Antibody Fv variants against a Nitrospirota alkyl sulfatase dimerisation domain-containing protein

The target is an alkyl sulfatase dimerisation domain-containing protein from Nitrospirota, possibly a single domain of it. The site is largely helical, mixes charged and hydrophobic surfaces, and extends into an acidic C-terminal tail.

Target sequence: MAPALWGLLLVPLWGKQMETEDNVIDELVREIAGLIHEYPKVLERRAADIHASGKDPELAQTLVKAADTMRDSGNLYLTWARHYASVAAGNTDATSDEDETEDFDV

Starting Fv: VH: QITLKESGPTLVKPTQTLTLTCSFSGFSLSNLNVAVGWIRQPPGKALEWLALIDAFNQKSHTTSLKTRLTISKDTSKNQVVLTMTNMDPVDTATYYCARLFWPLGASVEAFDIWGQGTTVTVSS VL: ELVLTQPPSVSAAPGQKVTISCSGSSSNPVSFDVSWYQQLPGTAPKLLIYDDNKRPSGIPDRFSGSKSGTSATLGITGLQTGDEADYYCGTDDVIDNRYVFGGGTELTVL

Co-folded model of the target and the binder:
């Protein structure tokens, strides 16, 4: 398989939404949010299948705990991703929490 | 012990700007796992989420009121401020602030601690 | 644009079981997860159930939650007159980074 076919596939995706960079970043964050929300549920469904089989109860428990870990990591990732999407849109207030009220700058 | 309390005027006139302050204790908005939100409830009606602000100053607003709402915070004072412009009698409601929290292992955030609410009447 | 739908009212006698449904619109393709809130007359809402079926500390186990597809259910067993309240479901719209409440359900204990 030639590497050039992979490059051609990616180019149409980029060209699809070239009106603004903010629009591209926002759409990507929305897609990532959906995947982060669903991935731990896939792990739990797999754990439930293993549990129902009775074959490896320790693996089933491991996948349930992994799902919890992936939720917490995913939430943190989304918090950062949304923050930097806002920064990329030119929102300088996103980097300072004291600019929203009267300044304590002494 | 985690608490939130709403403060501000209880009576405003139509077209005026409402400013409400949520003062909280027992947690900090420097924590990435929490946010503070505003929810209102007109008399005898359902809860309506209005706005949210997190540790990175990321904000979200209900779509129908986005042009009228401003939310801001002062992390050192443990305060969040909601401003709502061009008030109308239909905006008469009890206004709550609440903590949105991501419990460990949860799929979604929840409003786990609520203020007592403040009733705002919009009347000439 | 996610909408949560609840029946406007339910009723049951003391000691009975009641269920309250919360149905999501399917405009959002990701599965949704709900929290449940109890609002006693004249008070602020209180978190009752989170993450579909988990209870915060201090909530008795006669309150339970479950989910099937885009529908969630709050169950209350051993119904008491003190359970008369409005009940709301709520959820994140993680795609659009917003929060959504259902229309509320008034529980009457006859």
């Amino acid at each position: 398989m030639a590497p050039a076919l992979w490059g051609l596939l990616l180019v149409p995706l980029w060209g699809k939404q070239m009106e603004t960079e903010d629009n591209v970043i926002d759409e990507l964050v929305r897609e990532i949010a959906g995947l982060i929300h669903e991935y731990p549920k896939v792990l739990e469904r797999r754990a439930a299948d293993i549990h129902a089989s009775g074959k490896d109860p320790e693996l089933a428990q491991t996948l349930v705990k992994a799902a919890d870990t992936m939720r917490d990591s995913g939430n943190l990732y989304l918090t950062w991703a949304r923050h930097y999407a806002s920064v990329a849109a030119g929102n300088t207030d996103a980097t300072s929490d004291e600019d929203e009220t009267e300044d304590f700058d002494v | 012990q985690i608490t939130l309390k709403e403060s501000g005027p209880t009576l405003v006139k139509p077209t005026q700007t409402l400013t409400l302050t949520c003062s909280f204790s027992g947690f900090s908005l420097s924590n990435l796992n929490v946010a503070v939100g505003w929810i209102r409830q007109p008399p005898g009606k359902a809860l309506e989420w209005l706005a949210l602000i997190d540790a990175f100053n990321q904000k979200s607003h209900t779509t129908s009121l986005k042009t009228r709402l401003t939310i801001s915070k002062d992390t050192s004072k443990n305060q969040v401020v909601l401003t709502m412009t061009n008030m109308d009698p239909v905006d008469t409601a009890t206004y709550y602030c609440a903590r949105l929290f991501w419990p460990l292992g949860a799929s979604v955030e929840a409003f786990d601690i609520w203020g007592q609410g403040t009733t705002v009447t919009v009347s000439s | 644009e996610l909408v949560l739908t609840q029946p406007p009212s339910v009723s049951a006698a003391p000691g009975q079981k009641v269920t309250i449904s919360c149905s999501g619109s399917s405009s959002n393709p990701v599965s949704f997860d709900v929290s449940w809130y109890q609002q006693l007359p004249g008070t602020a809402p209180k978190l009752l159930i989170y993450d579909d079926n988990k209870r915060p500390s201090g909530i008795p186990d006669r309150f339970s939650g479950s989910k099937s597809g885009t529908s969630a259910t709050l169950g209350i067993t051993g119904l008491q007159t003190g359970d008369e309240a409005d009940y709301y479901c709520g959820t994140d719209d993680v795609i659009d980074n917003r929060y959504v409440f259902g229309g509320g359900t008034e529980l009457t204990v006859l």

Numbering is sequential along each chain and follows no antibody scheme. Binder residues are marked heavy or light, and all others belong to the target. Structures and outcomes alike come from computed predictions of the interface, with no experimental confirmation.

At the start, the light chain lies along target R30, H37, E38 and K41 and also reaches R82. The heavy chain covers the target stretch from R71 to H83 and touches the tail. Each step is made from the best design so far and compared with it.

Step 1. Scoring light V94G with light N97I places the variant below the starting design, which stays. In CDR-L3, the valine rests on target H37 while its backbone hydrogen bonds to R82, and the asparagine lies against R82. The variant has no reliable modelled pose. Glycine may give up packing and loosen the loop, and isoleucine may be a poor neighbour for arginine, but the effects cannot be separated.

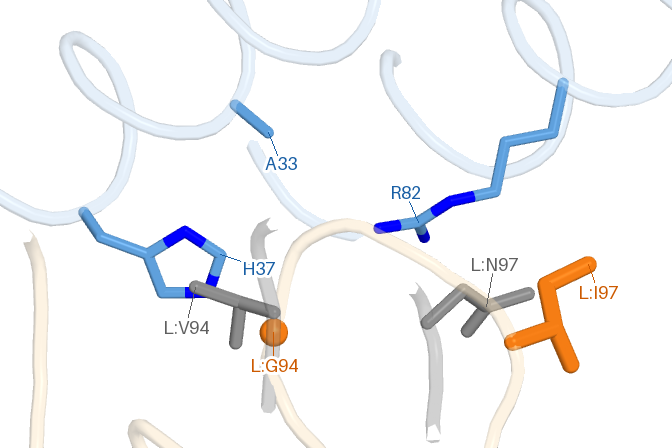
Light V94G and light N97I beside target A33, H37 and R82, with old side chains gray, new ones orange and target residues blue. Each close-up shows one of several predicted models, with close polar atoms joined by dashes; the text goes by what most predictions agree on, which may be fewer bonds.

Step 2. Our calculations indicate that light S31G with light I95V disfavors complex formation, so neither is kept. The CDR-L1 serine hydrogen bonds to target H37 and E38 through its backbone, and to E38 and K41 through its hydroxyl. The isoleucine packs against target R30. Losing the hydroxyl and trimming that packing could both cost something, though the new pose is too uncertain to tell.

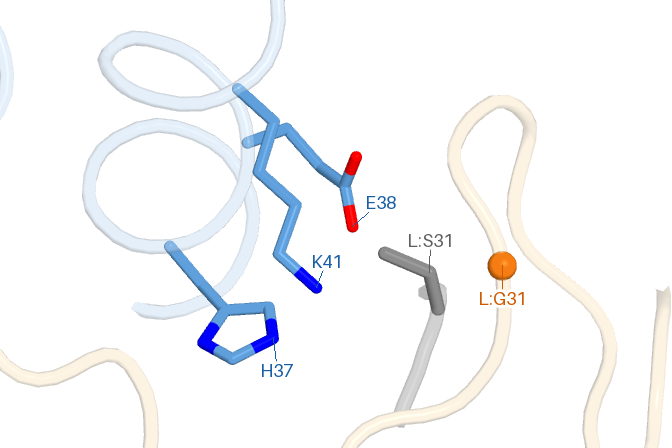
Light S31G, laid onto the earlier design's pose, with target H37, E38 and K41.

Step 3. Once heavy W102R is introduced, the Fv becomes a tighter predicted binder, and the substitution is carried forward. Both side chains at this CDR-H3 position lie against target N75, so direct contact does not explain the gain. Elsewhere, light N97 adds a hydrogen bond to target R82, and heavy K73 leaves target D97. A flexible, positive side chain may suit a surface that includes target D72, although no salt bridge appears.

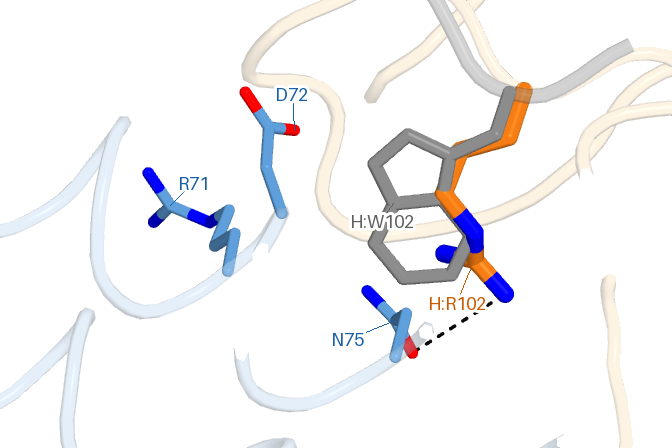
Heavy W102R with target R71, D72 and N75.

Step 4. With heavy L104Y and light D33K, the Fv is expected to bind far less tightly, and both are dropped. The CDR-H3 leucine touches target D72, while the CDR-L1 aspartate hydrogen bonds to target H37 and pairs with K41. No dependable pose emerges. Lysine would turn that salt bridge into repulsion, a plausible cause, but the bulkier tyrosine may contribute too.

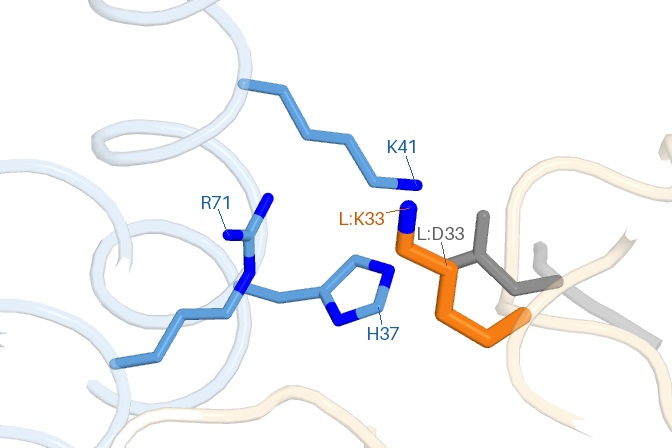
Light D33K, superposed on the earlier design's pose, with target H37, K41 and R71.

Step 5. Scoring heavy D54Y with heavy R102W puts the pair far below the best design so far, which stands. The CDR-H2 aspartate only grazes target T79, and the arginine rests on target N75. The variant cannot be placed with confidence. Restoring tryptophan undoes step 3 and probably accounts for some of the loss; the tyrosine's share is unknown.

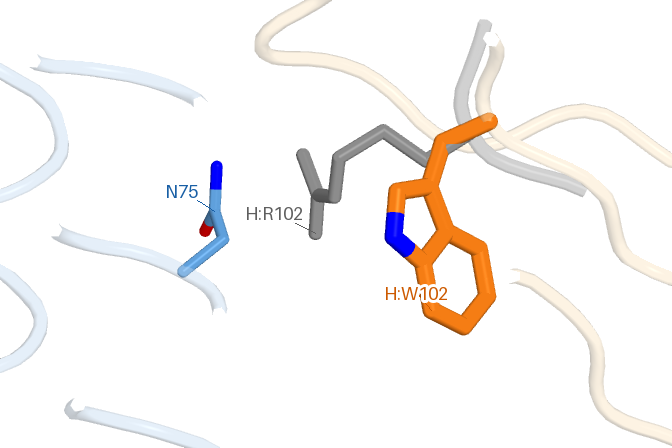
Heavy R102W, laid onto the earlier design's pose, beside target N75.

Step 6. The calculations indicate that heavy F56L with light I95L favors complex formation, and both are kept. In CDR-H2, leucine meets target T79, W80 and H83 as phenylalanine does, and the CDR-L3 leucine stays on target R30. Light V94 gains packing on target A33, while heavy L104 eases off target D72 and light V30 off target E38. With the substituted residues keeping their partners, the gain may reflect a better fit of shape at either position.

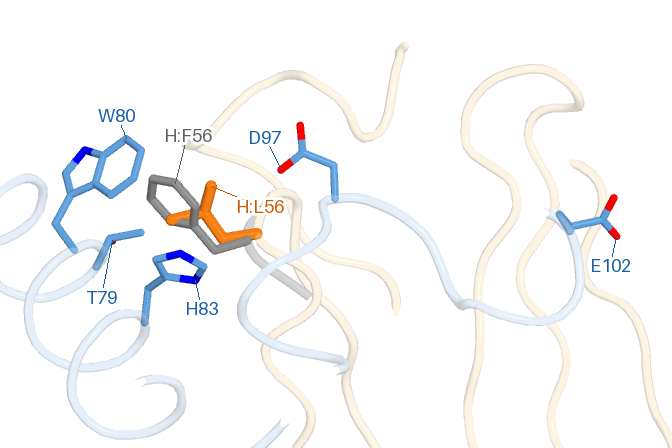
Heavy F56L with target T79, W80, H83, D97 and E102.

Step 7. Once heavy S107E is introduced, the Fv becomes a weaker predicted binder, so serine stays. This CDR-H3 serine hydrogen bonds to target R71, whereas glutamate packs against K41 and R71 and forms salt bridges with both. The contacts look favorable and do not explain the loss. Stripping water from the carboxylate may cost more than the ion pairs return.

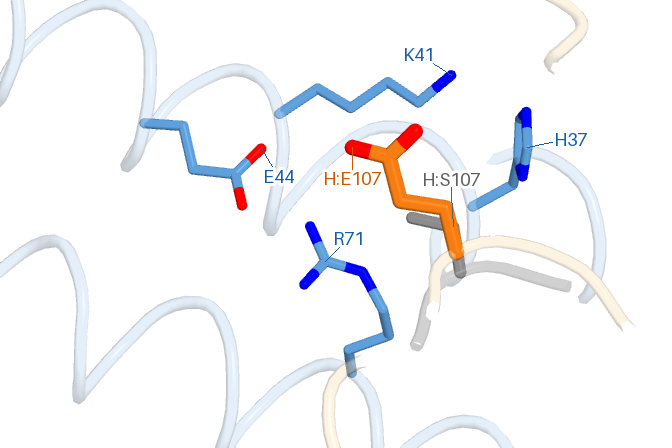
Heavy S107E with target H37, K41, E44 and R71.

Step 8. With heavy Q58T and light S31T, the Fv is expected to bind more tightly, and both go forward. In CDR-H2, heavy T58 still leans on target R82 but lacks the glutamine's hydrogen bond to S86. Light T31 keeps the hydrogen bonds to target H37 and E38, loses the one to K41, and now packs against E38, as does light V30. Adding a methyl while keeping a hydroxyl may suit that spot, though neither substitution is tested alone.

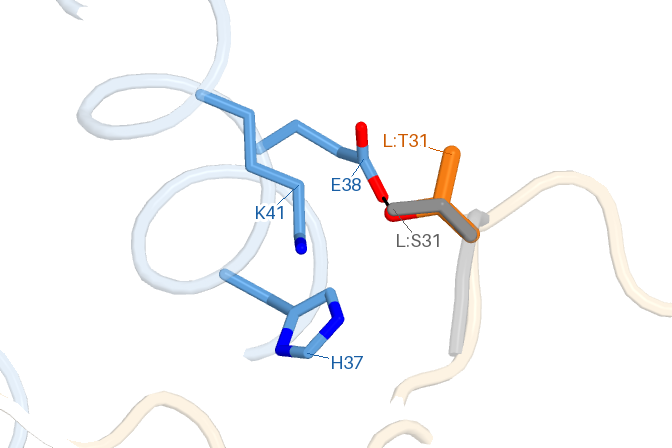
Light S31T, with the old binder laid onto the new pose, beside target H37, E38 and K41.

Step 9. Scoring heavy R102G with heavy S107D ranks the variant below the best design so far, and it is set aside. Glycine gives up the contact with target N75. Aspartate pairs with target K41 and R71, and its backbone bonds to H37, but light T31 loses its hydrogen bonds to target H37 and E38. The acid may be disturbing the light chain's network, and the missing arginine could matter as much.

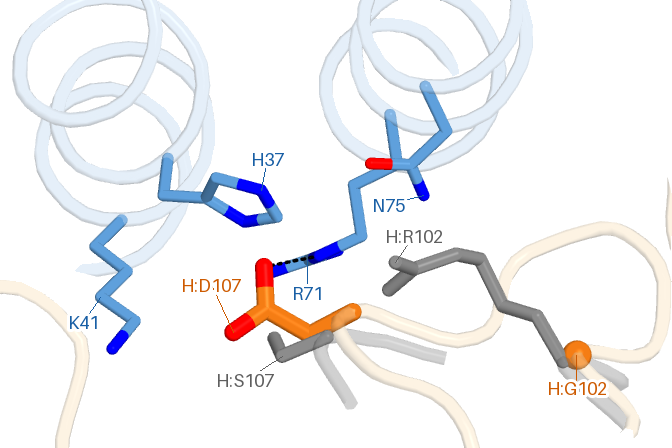
Heavy S107D and heavy R102G with target H37, K41, R71 and N75.

Step 10. By our calculations, heavy L104P with heavy E109P favors complex formation, and both are retained. Heavy position 104 only brushes target D72 before and after, and heavy position 109 makes no lasting target contact either way. Elsewhere, heavy K59 gains a salt bridge to target E100. The effect is presumably indirect: proline may stiffen CDR-H3 in a useful shape, or removing a glutamate may help against an acidic target.

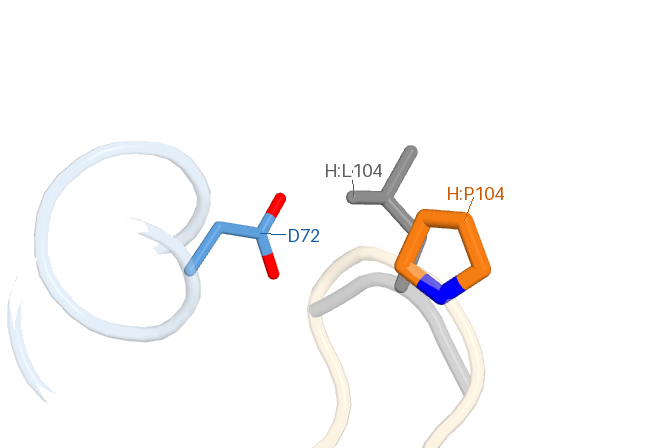
Heavy L104P beside target D72.

Step 11. Once heavy N31K and heavy T58V are introduced, predicted binding is about the same, and neither is adopted. In CDR-H1, the asparagine has no consistent partner, whereas lysine lies against target E102, F104 and D105 and pairs with E102. Valine keeps target R82 and adds H83. However, the pose shifts, and heavy K59 and heavy K73 lose their salt bridges to target E100 and D99. One grip on the tail seems to be traded for another.

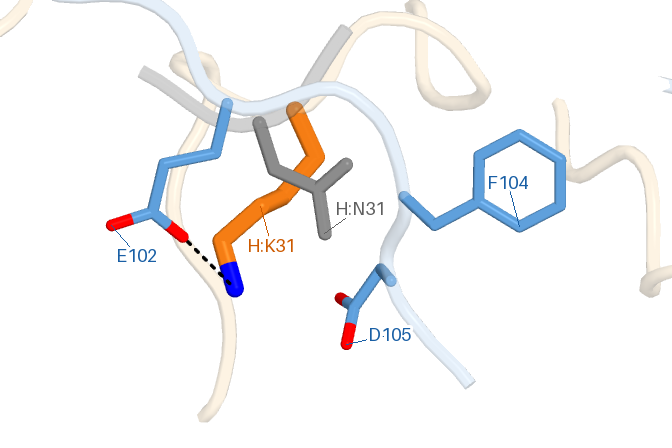
Heavy N31K with target E102, F104 and D105.

Step 12. With heavy N57D and light L95G, the Fv is expected to bind less tightly, so the pair is discarded. The CDR-H2 asparagine sits against target D93, where aspartate brings like charges together. Glycine leaves almost none of the leucine's packing on target R30. The pose moves, and the salt bridges to target D99 and E100 break. Repulsion and lost packing are both credible causes.

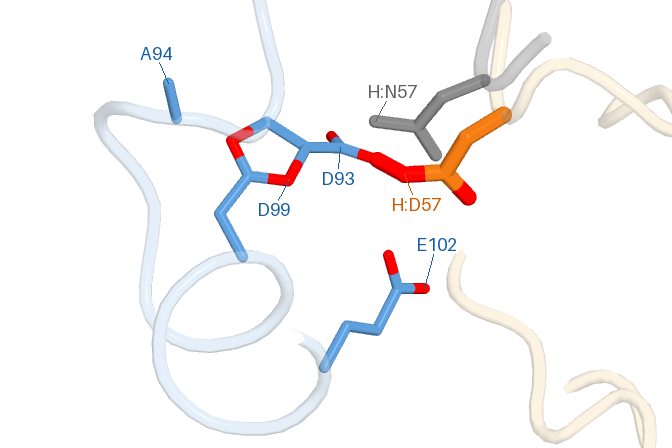
Heavy N57D with target D93, A94, D99 and E102.

Step 13. Scoring heavy L56N with light N97D places the variant below the best design so far, which is unchanged. Heavy N56 holds target W80 and H83 but loses T79. Light D97 replaces a hydrogen bond to target R82 with a salt bridge, while heavy K73 loses its pairing with target D99. A polar amide probably fits the patch around target W80 less well than leucine, but the aspartate may also play a part.

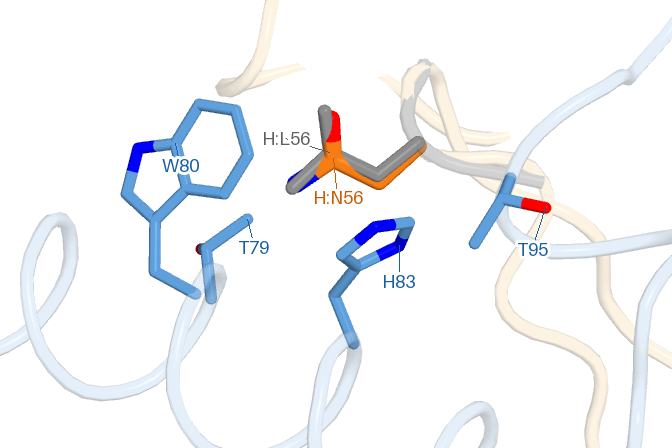
Heavy L56N with target T79, W80, H83 and T95.

Step 14. Our calculations indicate that heavy R102W with light D96Y disfavors complex formation, and neither is kept. Tryptophan still rests on target N75, but the CDR-L3 tyrosine forfeits the aspartate's salt bridge to target R30 and finds no stable partner. Heavy K59 also loses its pairing with target D93. Step 3 suggests that the tryptophan is a liability, and the lost ion pairs probably add to it.

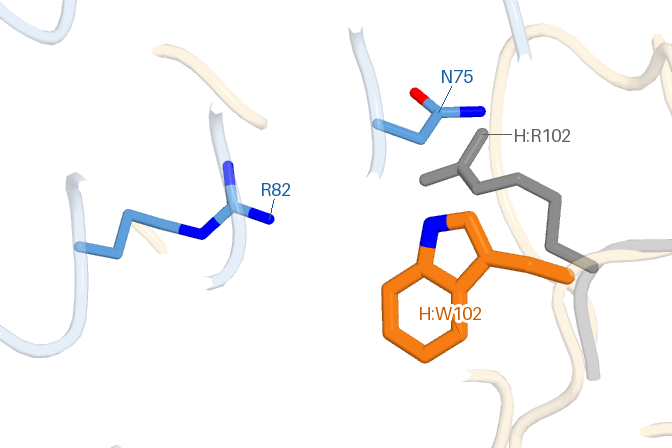
Heavy R102W with target N75 and R82.

Step 15. Once heavy L56Y and heavy R102H are introduced, the Fv becomes a far weaker predicted binder, and both are rejected. Tyrosine keeps the leucine's contacts, reaches target F104 and hydrogen bonds to W80, while histidine adds a hydrogen bond to target N75. Yet the pose shifts, taking heavy L32 off target L76 and W80 and heavy N57 off target D93. The larger ring may displace its neighbours, and losing the arginine may compound that.

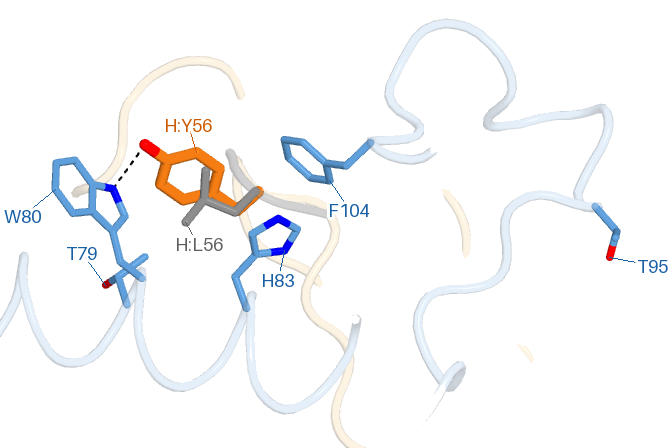
Heavy L56Y with target T79, W80, H83, T95 and F104.

The best design overall is the one from step 10, which ranks far above the start and has a confidently predicted interface. It carries heavy F56L, Q58T, W102R, L104P and E109P, together with light S31T and I95L.

Final Fv: VH: QITLKESGPTLVKPTQTLTLTCSFSGFSLSNLNVAVGWIRQPPGKALEWLALIDALNTKSHTTSLKTRLTISKDTSKNQVVLTMTNMDPVDTATYYCARLFRPPGASVPAFDIWGQGTTVTVSS VL: ELVLTQPPSVSAAPGQKVTISCSGSSSNPVTFDVSWYQQLPGTAPKLLIYDDNKRPSGIPDRFSGSKSGTSATLGITGLQTGDEADYYCGTDDVLDNRYVFGGGTELTVL

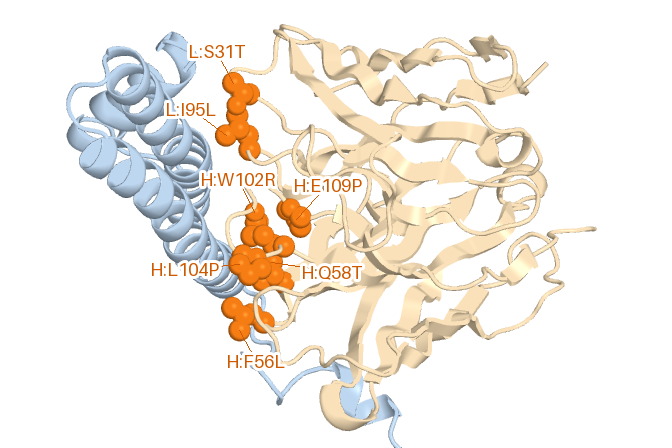
The whole final complex, with the target pale blue, the binder pale orange and side chains that differ from the start as orange spheres.

On the light chain, the predictions favor matched charges flanked by aliphatic packing. Light D33 and light D96 pair with target K41 and R30, while light V30, V94 and L95 lie along the same helical stretch. Light T31 offers a hydroxyl to target E38, and light N97 an amide to target R82.

On the heavy chain, they favor leucines at positions 32 and 56 around target W80, a neutral residue at 57 beside target D93, and arginine at 102 against target N75. Threonine serves at heavy 58, heavy K59 and K73 hold the acidic tail, and the backbone of heavy G105 bonds to target D72. The prolines at heavy 104 and 109 are favored as a pair, and most other preferences also rest on paired substitutions or on contacts alone.

The predictions argue against glycine in place of contacting side chains, like charges facing target K41 or D93, an acid at heavy 107, and aromatic rings at heavy 102 and probably heavy 56. An added salt bridge or hydrogen bond is no guarantee of better predicted binding here, especially when existing contacts are lost along the way.